# A helical minibinder against a bacterial peroxiredoxin

The target is a bacterial thioredoxin-dependent peroxiredoxin, an enzyme that reduces peroxides. Its site combines short strands and loops with neighbouring helical residues, and presents both nonpolar and charged side chains.

Target sequence: MLQVGEAVPELVLNDQEGKATTLSDLIGETGLIVYFYPADFTPVCTREACTFRDQWPDLTALGVRVVGISPQDEGSHARFAAEHELPFPLLADPEKVAIKAFGVQGPLGIGVRRATFLVGKDGKVKARAVADFFLGDHKALIEQVLRGGEAGH

Starting binder, 70 residues: SMTLEEAANYVYELFLEKIEKYALKEGMSIDEVADLIYEEAKNILKDYFSEKGIRIFWNLLVKEKKEEYQ

Co-folded model of the target and the binder:
Amino acid sequence: MLQVGEAVPELVLNDQEGKATTLSDLIGETGLIVYFYPADFTPVCTREACTFRDQWPDLTALGVRVVGISPQDEGSHARFAAEHELPFPLLADPEKVAIKAFGVQGPLGIGVRRATFLVGKDGKVKARAVADFFLGDHKALIEQVLRGGEAGH
Amino acid sequence: SMTLEEAANYVYELFLEKIEKYALKEGMSIDEVADLIYEEAKNILKDYFSEKGIRIFWNLLVKEKKEEYQ
């Protein structure tokens, strides 16, 4: 699994609108949250995506962008984003190129581990959370980012 | 019909649901939750793996979840 301090890979994937996108293009003024999930429309994945949607204004105000990555195609991602009003890009990774590069495949290379990476403006991993249940660890990462932007001391 | 990937995702979602219900809310160990649901997981995976293959996959999944929660 990609470790804290390692650079994120240079990869090109299509967003849900078919736009070719790189992770470096998505890094905001202060960073990027990259979250991996197994499948569109499943209950846990839906709750996670909605959590990021609900935090989107606060993250955007801090200059932190969000991107989701899963194996489903652009059409599936487009329907998922439309149904749940997701304001951030969902990148299609049907060949699991990003999933393999971040090291978030499931057992025997089957499935995708639910993982969230905070990437700094230098393109390196600053923090990560790997939790397949509860959004608690993922929400804690988001809250740490929000507090860090305000933490003056 | 489900693909292998879809079946694995369904098993993952089932395990997550039961970990929330029994481990996080009621204090069962991850191993106890895994044992509780193994027969259902096996039934889901039987068309994709031999019984030995299901045990190998399941043991790796359980190890992964234990590392994440402990």

Nothing here is measured: all structures and binding effects are computational predictions. The binder meets the target mainly through helices 1 and 3. Every swap is in the binder, and each mutant is built on and compared with the best design so far, the current lead.

## The helix ends and the charged contacts

Our model suggests that p.Tyr69Leu leaves recognition of the target about the same. Near the end of helix 3, tyrosine only grazes target Asp132, whereas leucine rests on target Phe133. Binder Lys65 also comes near the like-charged target Arg113, possibly offsetting the nonpolar gain. The starting design remains the current lead.

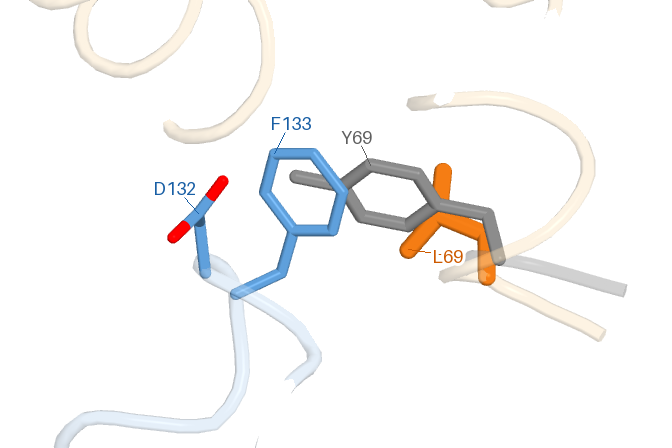
The p.Tyr69Leu swap beside target Asp132 and Phe133, with the old side chain gray, the new one orange and target residues blue. Only one of the repeated predictions is pictured each time, with dashes for its possible hydrogen bonds; the discussion ignores those that don't recur across predictions.

In this binder, p.Tyr12Arg/p.Glu20Arg/p.Glu64Lys reduces predicted binding. Originally, Tyr12 lies against target Pro107 and Gly111 and hydrogen-bonds to the Ile110 backbone, Glu20 touches target Phe134, and Glu64 pairs with target Arg113. The mutant has no reliable pose. Added positive charge may suit this arginine-bearing site poorly, but no single swap can be blamed.

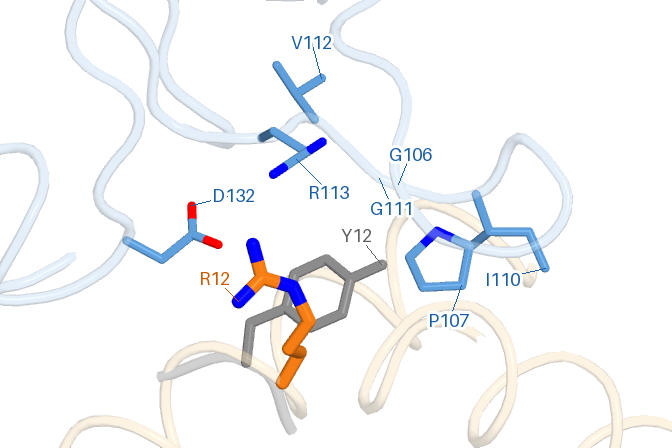
The p.Tyr12Arg swap, overlaid on the earlier pose, near target Pro107, Ile110, Gly111 and Arg113.

Here's what p.Leu24Trp/p.Glu64Ser/p.Tyr69Ile does: it lowers computed affinity. Leu24 normally sits against target Phe133 and Phe134, where tryptophan may be too bulky. Serine cannot keep Glu64's salt bridge to target Arg113, while Tyr69 has little contact to lose. Without a dependable pose, these explanations stay tentative.

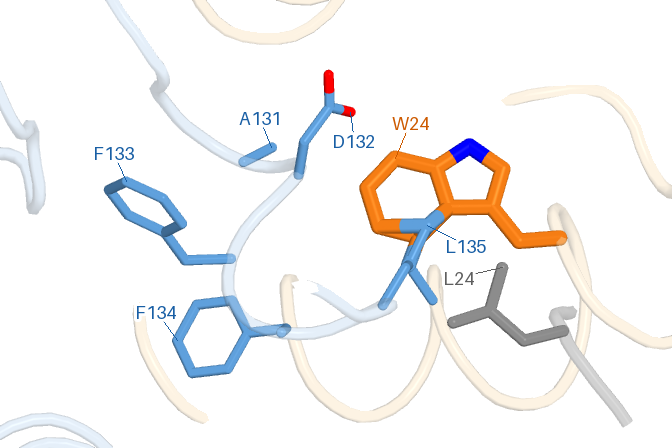
The p.Leu24Trp swap near target Phe133 and Phe134.

Checked in silico, p.Glu5Lys looks like a downgrade. Glu5, early in helix 1, forms a salt bridge with target Lys96 and a hydrogen bond to the target's Gly111 backbone. The mutant cannot be placed with confidence, plausibly because the charge reversal turns attraction into repulsion.

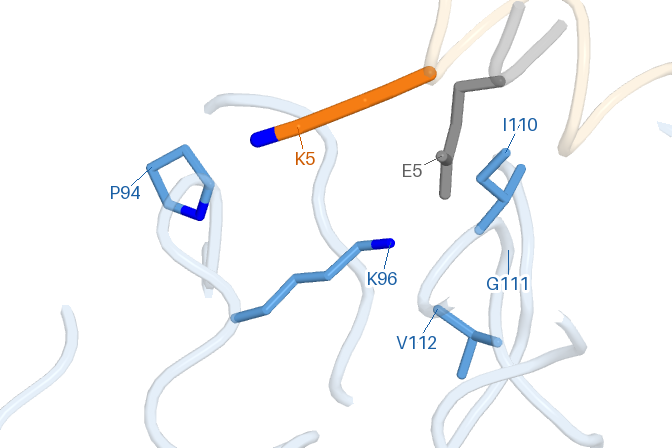
The p.Glu5Lys swap near target Lys96 and Gly111.

Our model suggests that p.Glu64Gln enhances recognition of the target. Glutamine gives up the salt bridge but still lies against target Arg113, and adds contact with target Pro107. Binder Glu68 now packs against Arg113 and Tyr69 against target Ala131, although binder Phe49 leaves target Ile110. Since Glu68 already supplies a countercharge to the arginine, a neutral amide may fit better at 64. This mutant becomes the current lead.

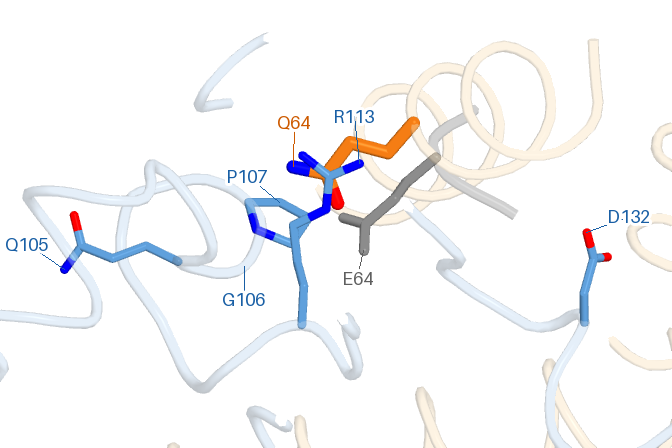
The p.Glu64Gln swap beside target Pro107 and Arg113.

## The first turns of helix 1

In this binder, p.Asn9Met weakens predicted binding. In the current lead, Asn9 touches target Pro38 and hydrogen-bonds to the target's Val112 backbone. Methionine reaches target Ala39 and Gln72 instead. Trading a short polar anchor for a long nonpolar chain probably explains the loss.

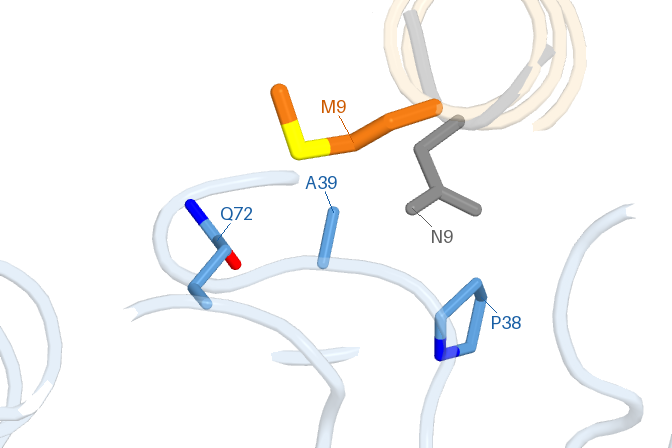
The p.Asn9Met swap near target Pro38, Ala39 and Gln72, with the old binder overlaid on the new pose.

Here's what p.Leu4Tyr does: it lowers expected affinity. Leu4 makes an aliphatic contact with target Ile110, and the tyrosine mutant has no trustworthy pose. The larger, rigid ring may not fit the same space.

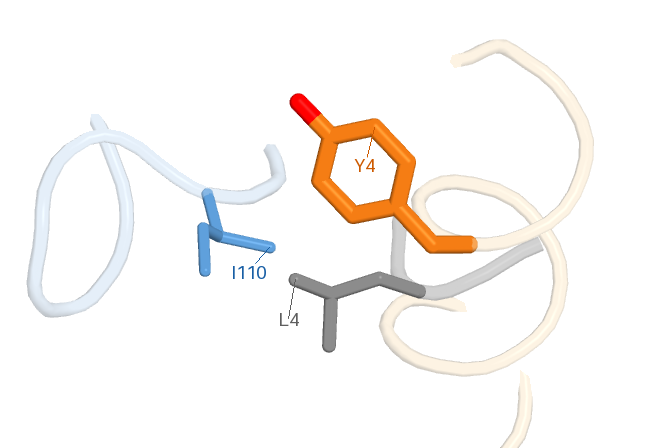
The p.Leu4Tyr swap beside target Ile110.

Checked in silico, p.Leu4Val/p.Glu5Asn/p.Tyr69Val appears to be a step down. Valine shortens the side chains that meet target Ile110 and Ala131, and asparagine removes the charge facing target Lys96. The pose is again uncertain. The result fits a need for acid at position 5 without isolating it.

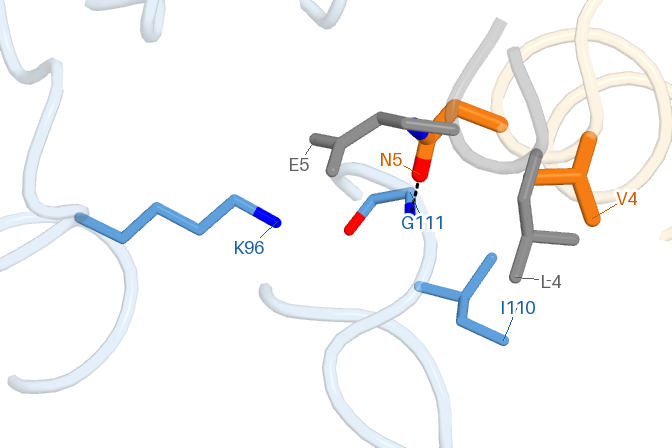
The p.Leu4Val and p.Glu5Asn swaps near target Lys96, Ile110 and Gly111.

## Around the target's arginines

Our model suggests that p.Glu13Leu/p.Glu17Asn/p.Leu61Lys severely hinders recognition of the target. In the current lead, Glu13 contacts target Thr42 and Val44 and hydrogen-bonds to the latter's backbone, Glu17 only brushes Val44, and Leu61 rests on target Pro107. No convincing pose remains. Losing a hydrogen-bonding group and charging a nonpolar contact could both contribute.

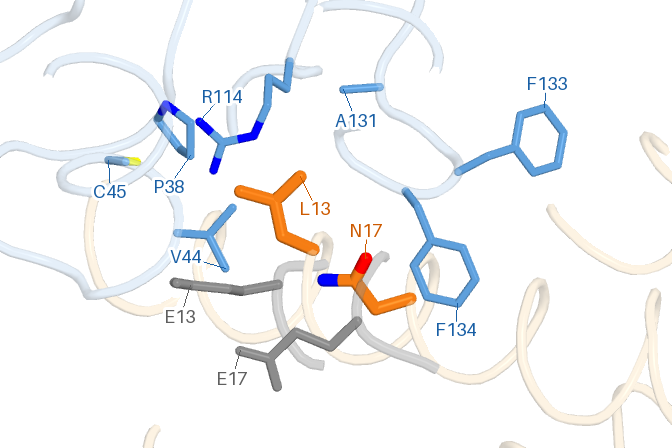
The p.Glu13Leu and p.Glu17Asn swaps near target Val44 and Arg114.

In this binder, p.Glu68Tyr reduces computed binding. Glu68, late in helix 3, touches target Val130 and forms a salt bridge with target Arg113. Tyrosine keeps Val130 and takes over target Ala131 from binder Tyr69, but abandons the arginine. Extra packing by helix 1 apparently cannot replace that charge pair.

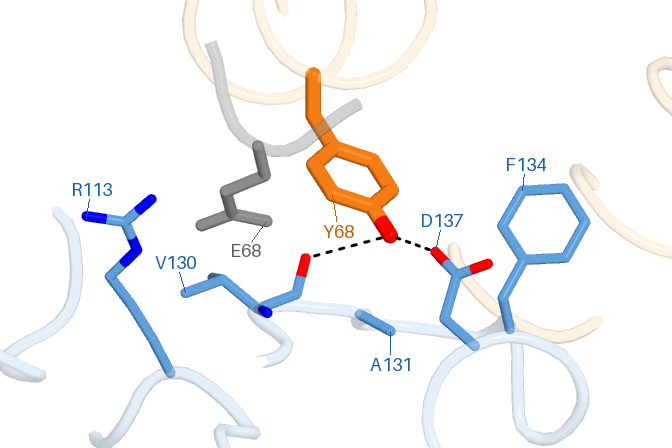
The p.Glu68Tyr swap near target Arg113, Val130 and Ala131.

Here's what p.Leu16Asp does: it raises predicted affinity. In the current lead, Leu16 in the middle of helix 1 lies against target Arg114 without answering its charge. Aspartate forms a salt bridge with it and touches target Val44, while binder Glu5 gains contact with target Ile110. Charge complementarity is the likely benefit, and the swap joins the current lead.

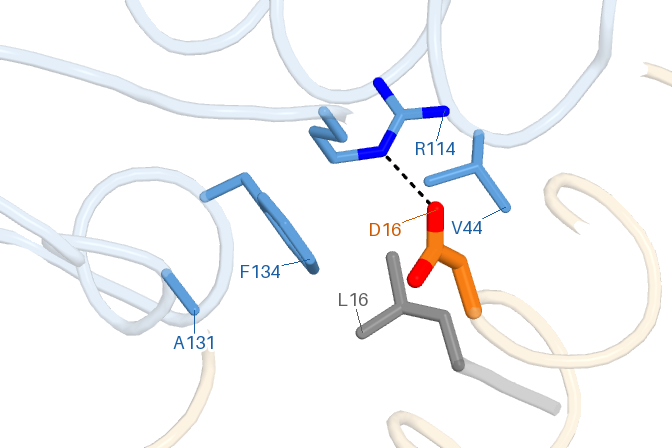
The p.Leu16Asp swap beside target Val44 and Arg114.

Checked in silico, p.Thr3Ser/p.Asn9Asp/p.Lys65Met looks like an upgrade. Position 3 has no lasting target contact before or after. Asp9 keeps asparagine's contact with target Pro38 and its hydrogen bond to the Val112 backbone, though it loses Gly111. Met65 lies against target Arg113, where lysine made no stable contact.

Binder Tyr12 now meets that arginine too, and Asp16 adds a salt bridge to it and contact with target Ala131, while Glu13 leaves target Thr42 and Pro43. A less positive binder face may accommodate Arg113 better, but the credit cannot be divided. All three swaps enter the current lead.

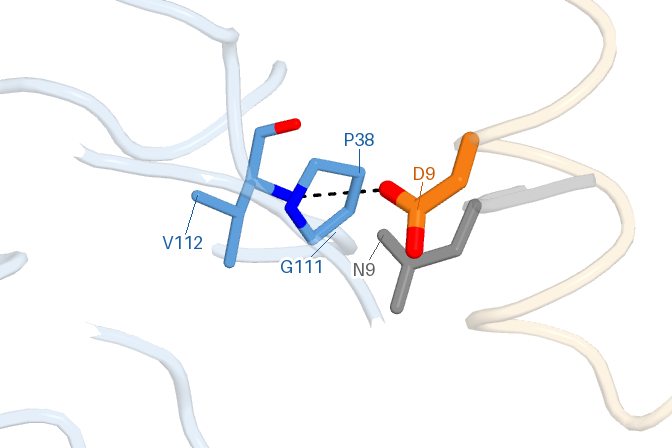
The p.Asn9Asp swap near target Pro38, Gly111 and Val112.

## Helix 3 and the Pro107 segment

Our model suggests that p.Phe49Met/p.Ile56Val/p.Phe57Tyr has little effect on recognition of the target. Loop position 49 only skims target Ile110 either way. Val56 newly touches target Leu108, as does Tyr57, which retains phenylalanine's contacts with target Pro107 and Ile110. The pose shifts: binder Tyr12 gains target Pro38 and Arg114, but Asp9 loses its backbone hydrogen bond. Gains and losses seem to cancel, and the current lead stays.

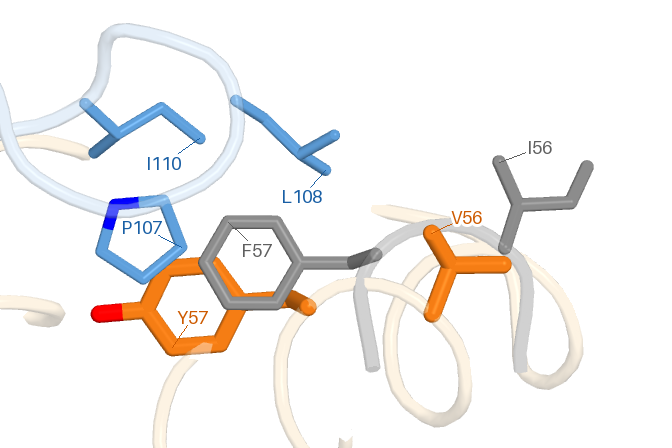
The p.Ile56Val and p.Phe57Tyr swaps beside target Pro107, Leu108 and Ile110.

In this binder, p.Leu61Met sharply reduces predicted binding. Leucine packs against target Pro107, whereas methionine hardly reaches it. Both are nonpolar, so leucine's branched shape probably matters, although this small contact change does not fully explain so large a drop.

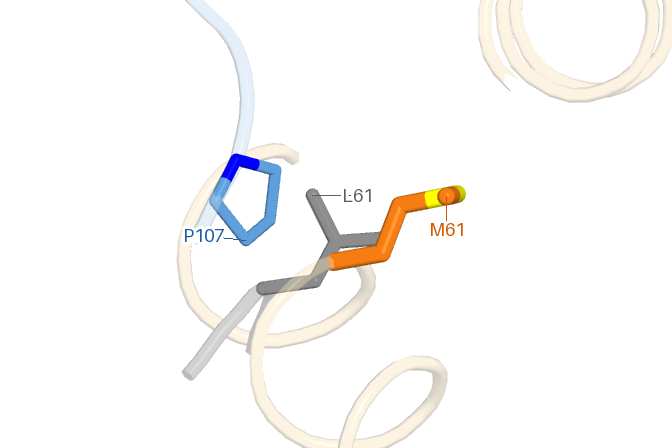
The p.Leu61Met swap beside target Pro107.

Here's what p.Gln64Leu does: it lowers modelled affinity. In the current lead, Gln64 touches target Gly106 and hydrogen-bonds to the target's Gln105 backbone. Leucine contacts target Pro107 and Arg113 but cannot make that bond. Binder Asp16 and Glu68 also lose packing, despite a new salt bridge between binder Glu20 and target Arg47. The position appears to favor an uncharged amide.

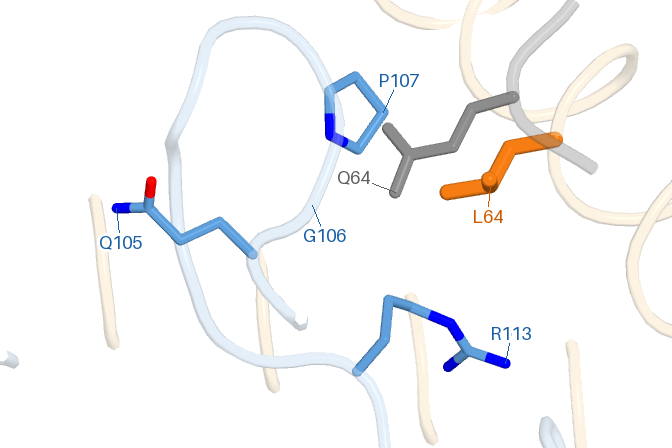
The p.Gln64Leu swap near target Gln105, Gly106, Pro107 and Arg113.

Checked in silico, p.Leu60Gly comes out as a downgrade. Leu60 covers target Pro107 and Leu108, while glycine scarcely meets the proline and may also loosen helix 3. The pose shifts, and binder Tyr12 trades target Gly106, Pro107 and its Ile110 backbone bond for Pro38 and Arg114.

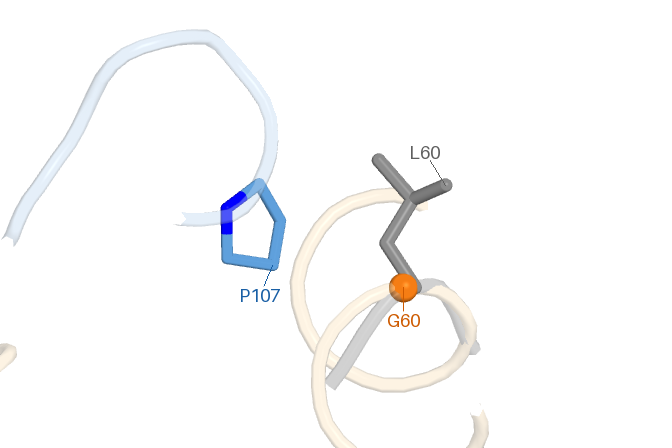
The p.Leu60Gly swap beside target Pro107, with the old binder overlaid on the new pose.

Our model suggests that p.Phe57Tyr alone hinders recognition of the target. The ring keeps target Pro107 but loses Ile110, and binder Tyr12 changes partners just as in the glycine mutant. The added hydroxyl may disturb this nonpolar patch. The accompanying swaps at 49 and 56 apparently compensated for it earlier.

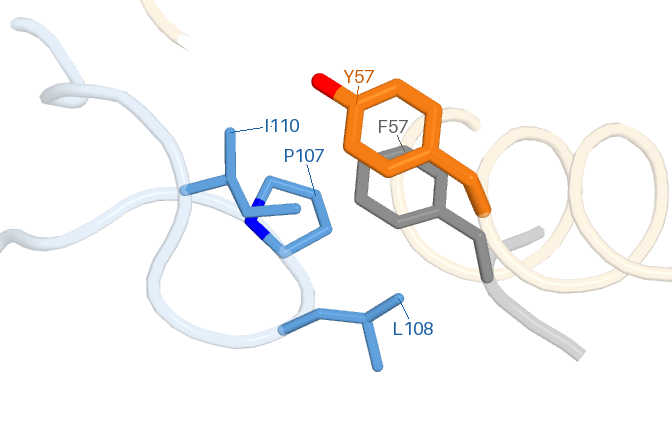
The p.Phe57Tyr swap near target Pro107, Leu108 and Ile110.

In this binder, p.Glu39Asp/p.Ile56Val/p.Leu61Met greatly reduces expected binding. Position 39, in helix 2, and position 56 make no sustained target contact before or after. Met61 again only grazes target Pro107, and binder Tyr12 loses its bond to the target's Ile110 backbone. Because p.Leu61Met alone causes a large predicted loss, it is the likely cause here.

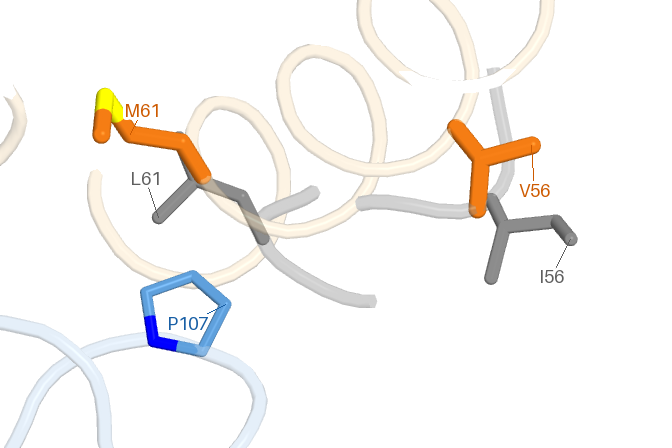
The p.Ile56Val and p.Leu61Met swaps, with target Pro107.

## The tip of helix 3

Here's what p.Tyr69Phe does: it lowers computed affinity. The ring moves from target Val130 to Ala131, and binder Glu68 loses packing against target Arg113. That neighbouring loss may matter, but the contacts give no clear explanation. Leucine, which also lacks a hydroxyl, was tolerated in the starting design.

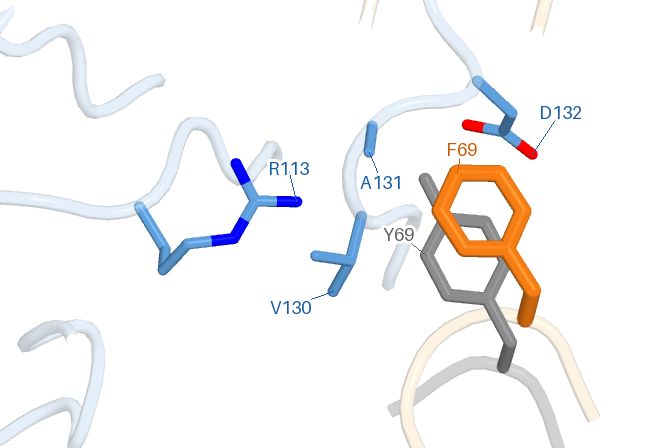
The p.Tyr69Phe swap near target Arg113, Val130 and Ala131.

## The whole interface

The best design overall carries p.Thr3Ser/p.Asn9Asp/p.Leu16Asp/p.Glu64Gln/p.Lys65Met. It is predicted to bind far better than the starting design, with a confidently modelled interface.

Final binder: SMSLEEAADYVYELFDEKIEKYALKEGMSIDEVADLIYEEAKNILKDYFSEKGIRIFWNLLVKQMKEEYQ

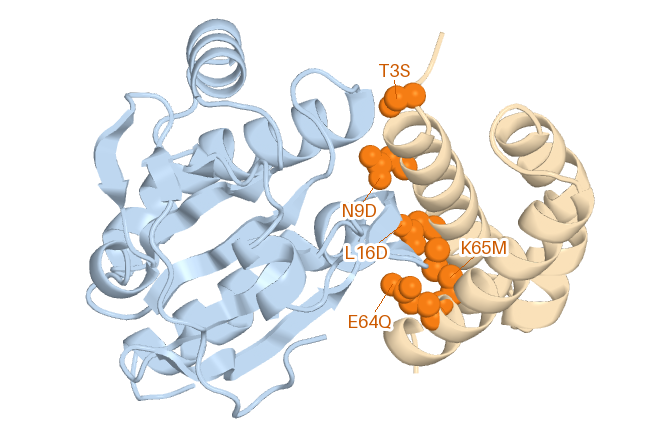
The final complex, with the target pale blue, the binder pale orange and side chains that differ from the start as orange spheres.

The predictions favor a close nonpolar fit around target Pro107, Leu108 and Ile110, supplied by binder Leu4, Phe57, Leu60 and Leu61. Binder Tyr12 lies along the same segment and bonds to its backbone. Around this patch, they favor acids facing the target's basic residues: Glu5 for Lys96, Asp16 for Arg113 and Arg114, and Glu68 for Arg113.

The target's exposed backbone is best served by a short polar side chain at binder position 9 and glutamine at 64. Met65 fits beside target Arg113, though it is tested only alongside other swaps, and Tyr69 covers target Val130.

The predictions argue against positive charge opposite the target's lysine and arginines, and against replacing the polar anchors at 9, 64 and 68 with hydrophobic bulk. They also discourage reshaping the nonpolar contacts, above all at binder Leu61, where even methionine carries a large computed cost.